The target is large ribosomal subunit protein uL23.

Target sequence: MENKEIMLKPVISEKSYTLANASNKYVFSVDTGVNKIEIKKAVESKYKVKVLDVNTVVRPGKRTRDWKTNKSSRKSDTRKAIVTLKKGDKIDEFLNI

Starting antibody Fv, numbered sequentially along each chain: VH: QVQLQESGPGLVKPSETLSLTCTVSGFSITPLGGHWVRQAPGKGLEWLGVIRRKERTLYNTPFTSRLTISVDTSKNQFSLKLSSVTAADTAVYYCARYNKRGTLHWGQGTLVTVSS VL: EIVLTQSPDFQSVTPKEKVTITCRASQSVLTQLHWYQQKPDQSPKLLIKHASTLESGIPSRFSGSGSGTDFTLTINSLEAEDAATYYCQQIILLPVTFGQGTKLEIK

A model of the two together, with the target as the first chain:
């Protein structure tokens, strides 16, 4: 059995840095359809840390309208994962934490 | 006040290992990390990697199979080893320390030439 | 990885003129974007830190602006000594990345 390869894109914002500094929580953008167990395993494997909790939020895709056809379409939903690490563990790729 | 100085051989033969040491004075390297950056003649700046807390390393993707960065905290030194070098590894090598204001403090750099 | 793309790659400029160099990041770096000047055979010299803060000892003709993904370095009245290569840099997220550089020459 092989682990599923998932995309973990760090989210950089004032809010995400505040979460990392104050609460040891790190925010990632992930593909839709990836569950919390898969996210936990991917983060632990990639960054060599212990994950205590994963929370996800789905961001609805933005609506657009094609001027030529006057038809609506909707961009794909996105997902953010808020990953809580064991006290003392940090993700070194985030500087200034 | 704060100084970084690179040292090591300036000439390395192809297929051998390039080895450099950075000596840091005026502060500890452990919490904020020791970095290596290089610049080939006429080319841009290329980040190689870092060693940080708990001696954890991160290497830039092209170098993951050839690069080793290590630290000797008792001497306040960190080192670079790059294996299986070619002429493409000819460059000025800089060591640097990440300061708490979010910028790098650079050494003077040392030229390493890879040539037979 | 955050890719930084500078524009232009090269510019030949007349003294006393205003020079503008841009840096675009592939994703937001907030204001954590730094500018370096490098003259031949020298290490890079920090000019602007945190997008817009002038480093101590740098002439006031240099300025920086921007946030997020789009950043600008400006030299208000170019002097001959400003002939150099200029790099933008982010270090907010590893790996550290630099722009490809902008070489300025005097006409």

Every structure and binding outcome here is a computed prediction, and none is measured in an experiment.

Q: Round 1 takes the starting design as its parent and makes light L94Y in CDR-L3. How does it fare?

A: The calculation disfavors it. Light Leu94 forms a backbone-to-backbone hydrogen bond with target Glu93 and rests against target Glu93 and Leu95. With tyrosine, the antibody cannot be placed reliably, suggesting that the ring is too bulky here.

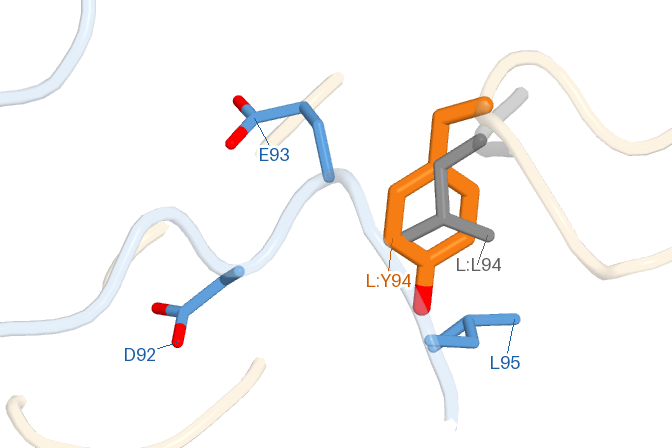
Light L94Y near target Asp92, Glu93 and Leu95, with the old side chain gray, the new one orange and target residues blue. Only one of the repeated predictions is pictured each time, with dashes for its possible hydrogen bonds; the text counts only contacts that most of the models share.

Q: What happens when round 2 combines heavy R56H and light I92W?

A: The pair is strongly disfavored. Heavy Arg56 in CDR-H2 hydrogen-bonds to the backbone of target Tyr47 and Lys48 and forms a salt bridge with target Asp92. Light Ile92 in CDR-L3 lies against target Ile12 and Tyr17, while its backbone bonds to target Tyr17 and Leu95. No dependable complex emerges, and neither change can be blamed alone.

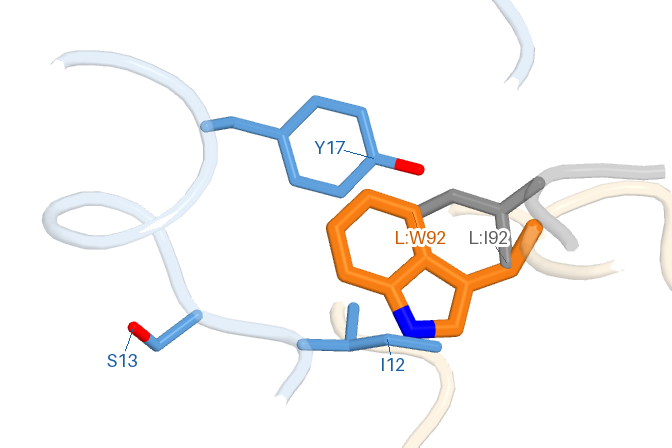
Light I92W laid onto the parent's pose, beside target Ile12, Ser13 and Tyr17.

Q: Round 3 tries heavy L104W in CDR-H3. What follows?

A: It is favored by the calculation and becomes the parent. Neither side chain contacts the target steadily. Elsewhere, light Ile91 trades contact with target Leu95 for a hydrogen bond from its backbone to target Asn96, and light Leu93 leaves target Glu93. The benefit is presumably indirect.

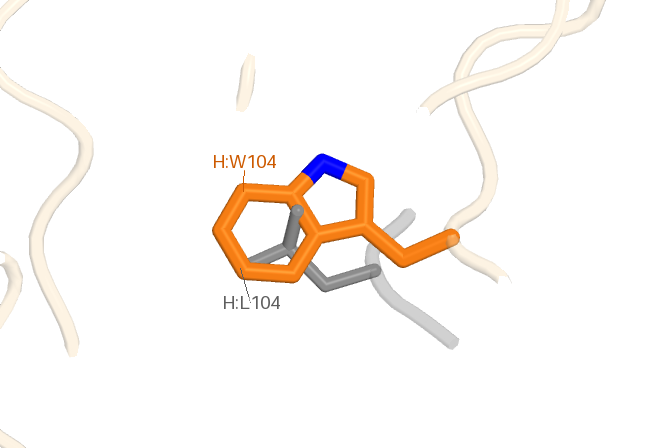
Heavy L104W, with no target residue near enough to draw.

Q: How does heavy R56D do in round 4?

A: The calculation strongly disfavors it. Heavy Arg56 bonds to the backbone of target Tyr47 and Lys48 and leans on the latter, whereas aspartate leaves the binding arrangement uncertain. A short acid cannot donate those hydrogen bonds and may be repelled by target Asp92.

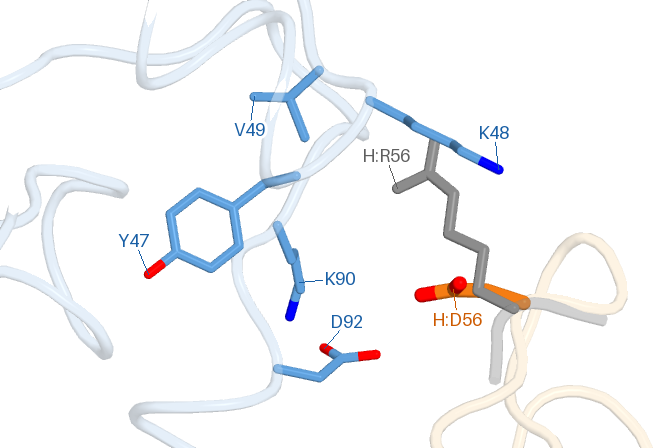
Heavy R56D with target Tyr47, Lys48, Val49, Lys90 and Asp92.

Q: What comes of light L94W in round 5?

A: It is strongly disfavored. Light Leu94 contacts target Glu93 and Leu95, but tryptophan yields no trustworthy placement. Both aromatic replacements lose ground, which suggests limited room beside the backbone pairing.

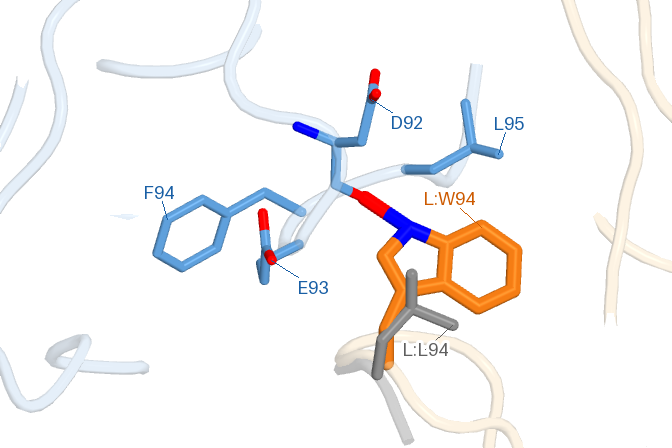
Light L94W with target Asp92, Glu93, Phe94 and Leu95.

Q: Round 6 pairs heavy I29L in CDR-H1 with light S28V in CDR-L1. What is the result?

A: The calculation favors the pair, and both enter the parent. Heavy position 29 has no lasting target contact either way, and light position 28 only grazes target Ile12 before and after. Heavy Arg56 loses its bond to the backbone of target Tyr47. These contacts neither explain the gain nor assign it to one change.

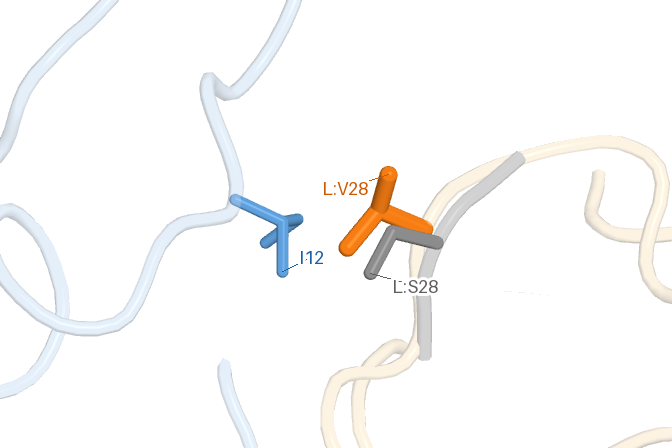
Light S28V beside target Ile12.

Q: In round 7, what does heavy R52Y do in CDR-H2?

A: It is disfavored. Heavy Arg52 hydrogen-bonds to the backbone of target Asp92, while tyrosine simply rests against that residue. Heavy Leu58 also loses contact with target Glu93. A large ring may fit poorly along this acidic loop.

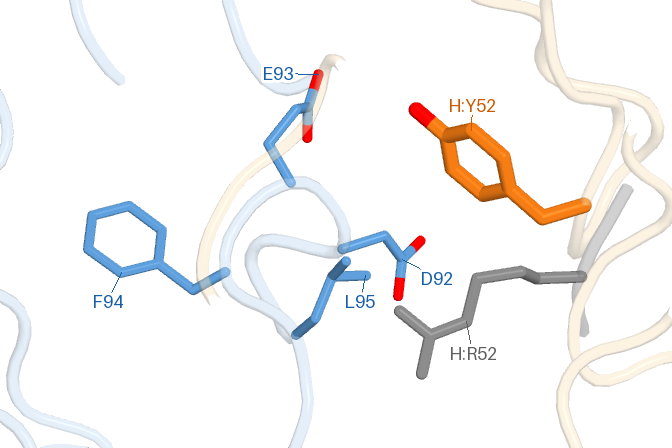
Heavy R52Y with target Asp92, Glu93, Phe94 and Leu95.

Q: Round 8 makes light L30Q in CDR-L1. How does it compare?

A: The calculation disfavors it by a wide margin. Light Leu30 covers target Ile12, Ser13, Glu14 and Tyr17. Glutamine keeps only Ser13, bonding to its backbone, while heavy Tyr98 gains contact with target Asn96. The polar bond apparently cannot replace broad nonpolar coverage.

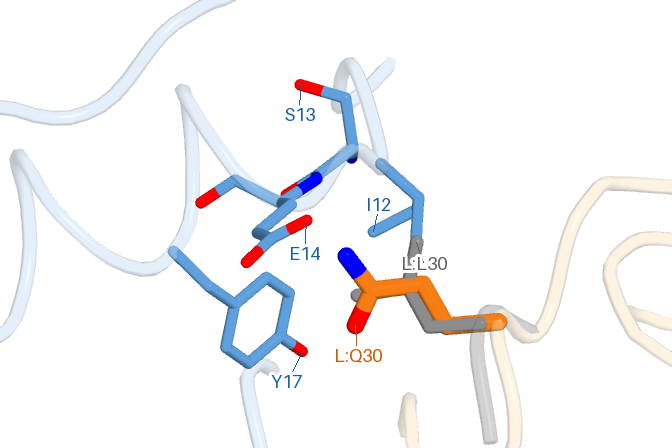
Light L30Q with target Ile12, Ser13, Glu14 and Tyr17.

Q: What about heavy Y98E, in CDR-H3, for round 9?

A: The calculation is indifferent, so the parent stays. Heavy Tyr98 hydrogen-bonds to target Asn96, whereas glutamate merely brushes target Leu95. Light Gln32 also loses its bond to target Asn96, so these bonds seem to contribute little.

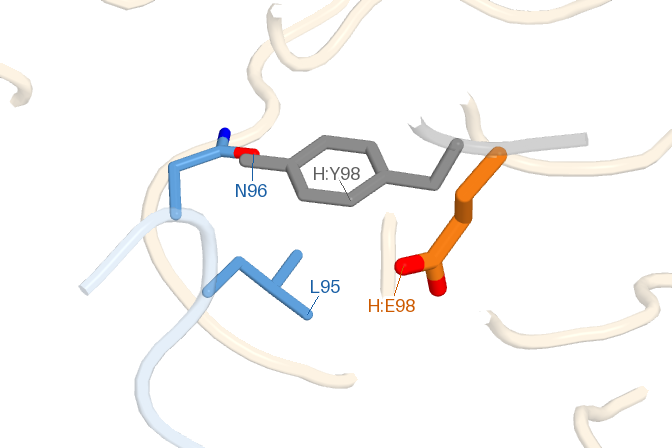
Heavy Y98E with target Leu95 and Asn96.

Q: Round 10 joins heavy Y98T to light I92Y. How do they fare?

A: Together they are strongly disfavored. In the parent, heavy Tyr98 bonds to target Asn96, and light Ile92 contacts target Ile12 and Tyr17 while pairing backbones with target Leu95. The variant has no reliable docking. Round 9 casts suspicion on the light change, though neither is tested alone.

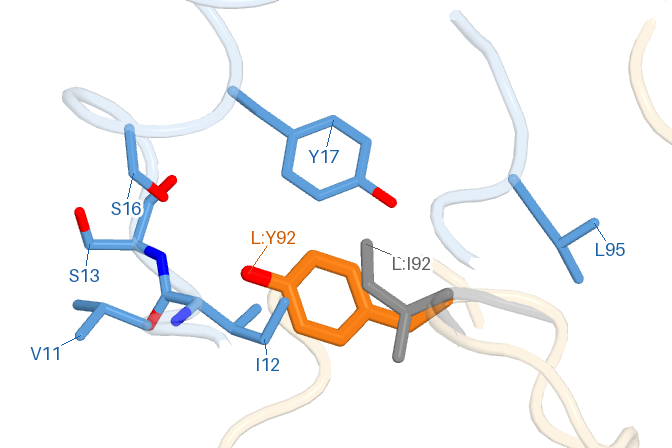
Light I92Y laid onto the parent's pose, near target Ile12, Ser13, Tyr17 and Leu95.

Q: What is the effect of light I91V, in CDR-L3, in round 11?

A: It comes out about level and is not kept. The backbone of light Ile91 bonds to target Asn96, while valine only skims target Leu95 and Asn96. Heavy Tyr98 loses its bond to that asparagine too, again at no evident cost.

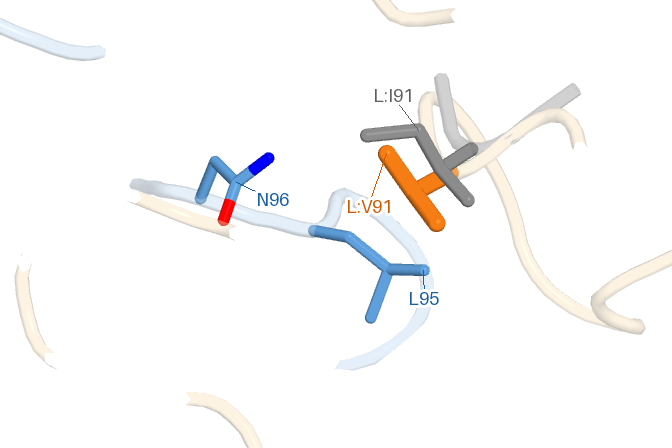
Light I91V with target Leu95 and Asn96.

Q: Round 12 tests heavy R56I. What happens?

A: The change is disfavored. In this parent, heavy Arg56 forms a salt bridge with target Asp92, which isoleucine reduces to simple contact. Together with the aspartate result, this suggests a preference for a long, positive hydrogen-bond donor.

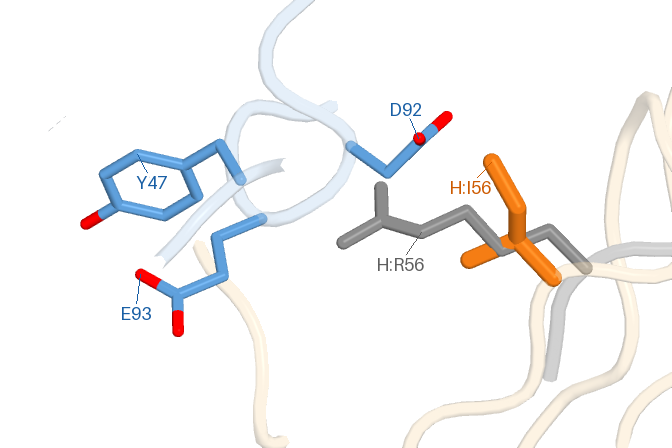
Heavy R56I with target Tyr47, Asp92 and Glu93.

Q: How does heavy R52K compare in round 13?

A: The calculation disfavors it. Lysine keeps arginine's bond to the backbone of target Asp92 and adds close contact and a salt bridge there. Heavy Arg56 regains its bond to target Tyr47, while light Ile91 loses its bond to target Asn96. The contacts do not readily explain the decline.

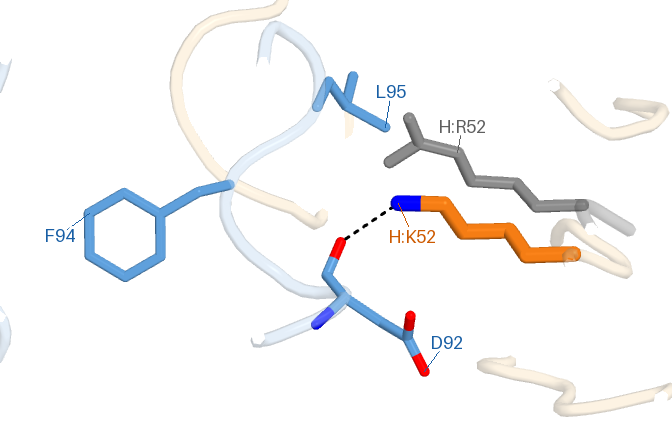
Heavy R52K with target Asp92, Phe94 and Leu95.

Q: Round 14 introduces light Q27D in CDR-L1. What results?

A: It is neither favored nor disfavored, and the parent stands. Light Gln27 hardly reaches target Lys9, whereas aspartate forms a salt bridge with it. Heavy Arg56 also recovers its bond to target Tyr47. The new charge pair may only repay the cost of displacing water.

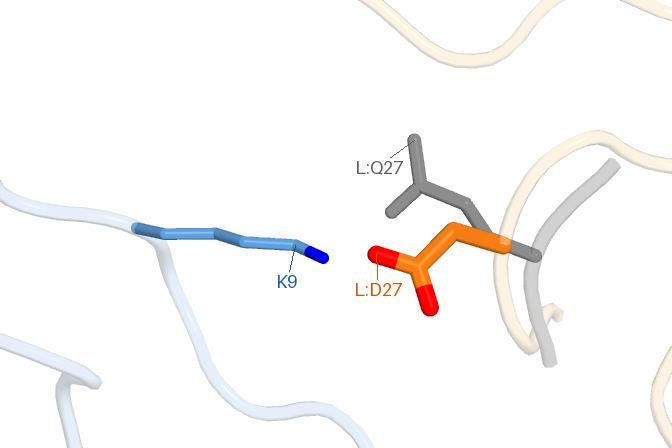
Light Q27D beside target Lys9.

Q: What does light I92L do in round 15?

A: It is strongly disfavored by the calculation. Leucine still meets target Ile12 and Tyr17, and heavy Tyr98 gains contact with target Asn96, but the backbone pairing with target Leu95 disappears. Isoleucine branches next to the main chain, which may hold the loop in shape for that bond.

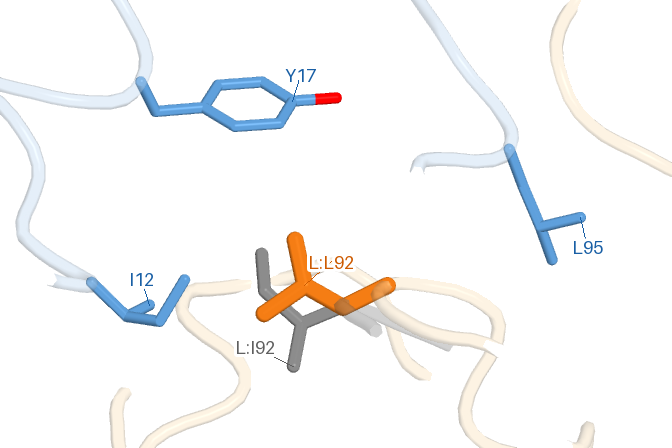
Light I92L with target Ile12, Tyr17 and Leu95.

Q: Round 16 makes heavy R52V. How does it fare?

A: The calculation favors it, making it the new parent. Valine sits against target Asp92 in place of arginine's hydrogen bond. Heavy Arg53 gains contact and a backbone hydrogen bond with that aspartate, and heavy Lys54 bonds to the backbone of target Lys48, although heavy Leu58 leaves target Glu93. Smaller than arginine, tyrosine or lysine, valine may let its neighbors settle closer.

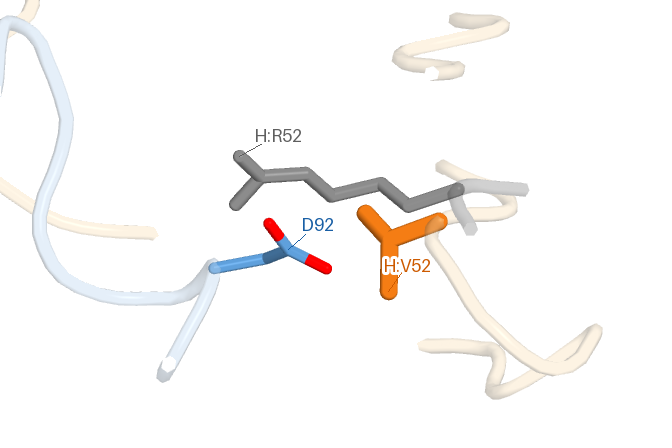
Heavy R52V beside target Asp92, with the earlier binder laid onto the variant's pose.

Q: What follows from heavy R53T, in CDR-H2, in round 17?

A: It is strongly disfavored. Heavy Arg53 lies against target Lys90 and Asp92, holding the latter by a salt bridge and a backbone hydrogen bond. Threonine makes no steady contact. Heavy Lys54 loses its bonds to target Lys48 and Asp89, and heavy Arg56 its bond to target Tyr47. New contacts, from heavy Arg56 to target Asp92 and heavy Leu58 to target Glu93, apparently cannot compensate.

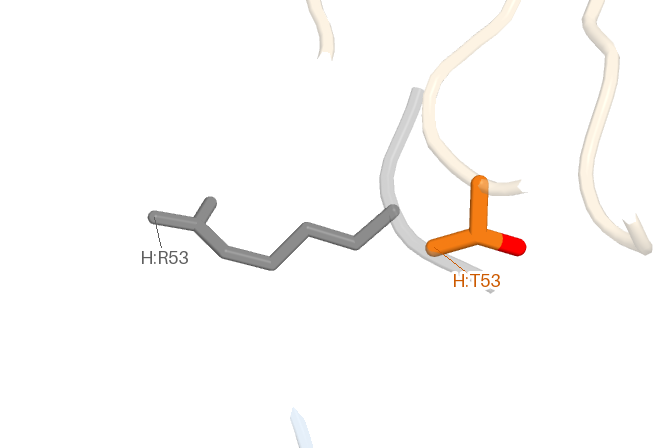
Heavy R53T, with the earlier binder laid onto the variant's pose and no target residue near enough to draw.

Q: Round 18 tries light I91G. What is the outcome?

A: The calculation shows no preference, and isoleucine stays. Glycine gives up the backbone bond to target Asn96 and only grazes it and target Leu95. Heavy Tyr98 also loses its contacts with that asparagine. As with valine, side-chain size seems to matter little here.

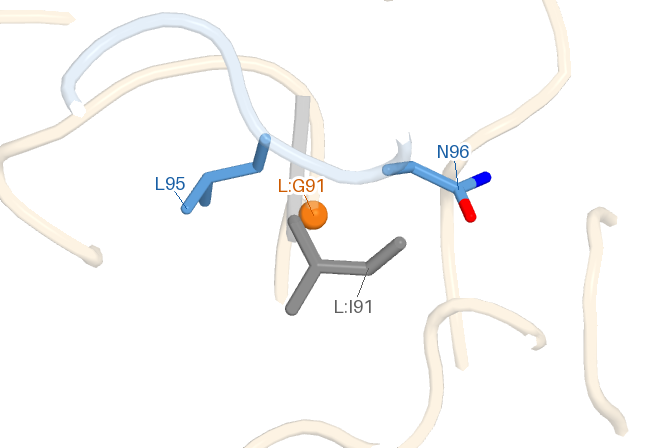
Light I91G with target Leu95 and Asn96.

The best design overall comes from round 16 and carries heavy I29L, R52V and L104W with light S28V. The calculation strongly favors it over the start and models its interface with confidence.

Final sequence: VH: QVQLQESGPGLVKPSETLSLTCTVSGFSLTPLGGHWVRQAPGKGLEWLGVIVRKERTLYNTPFTSRLTISVDTSKNQFSLKLSSVTAADTAVYYCARYNKRGTWHWGQGTLVTVSS VL: EIVLTQSPDFQSVTPKEKVTITCRASQVVLTQLHWYQQKPDQSPKLLIKHASTLESGIPSRFSGSGSGTDFTLTINSLEAEDAATYYCQQIILLPVTFGQGTKLEIK

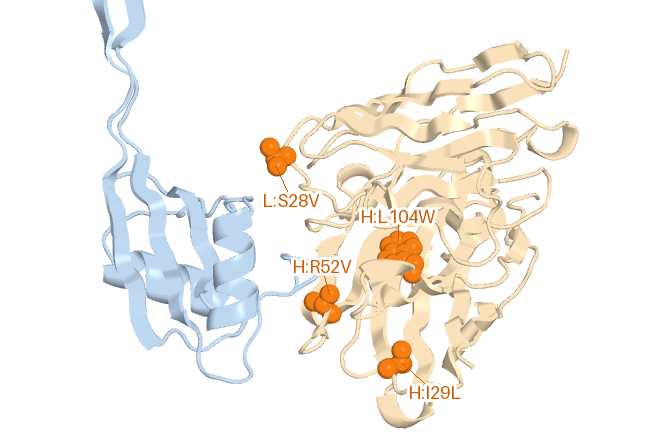
The whole final complex, with the target pale blue, the binder pale orange and side chains that differ from the start as orange spheres.

The predictions favor a binder that covers the target's Ile12 and Tyr17 patch with aliphatic side chains and pairs backbones with target Glu93 and Leu95. Light Leu30, Ile92 and Leu94 do this, alongside light Leu93, which contacts target Pro10, Ile12 and Phe94 but is never varied. Avoid glutamine at light position 30, aromatic rings at 94 and probably 92, and even leucine at 92.

Around the target's acidic Asp89, Asp92 and Glu93 and its backbone at Tyr47 and Lys48, the predictions favor long, positive side chains. Heavy Arg53 and Arg56 supply them, joined by the untested heavy Lys54, and shorter neutral or acidic replacements for those arginines lose ground. Heavy position 52 does best with compact valine.

Bonds to target Asn96 and a salt bridge to target Lys9 appear optional, while heavy Trp104 improves predicted binding without any steady target contact.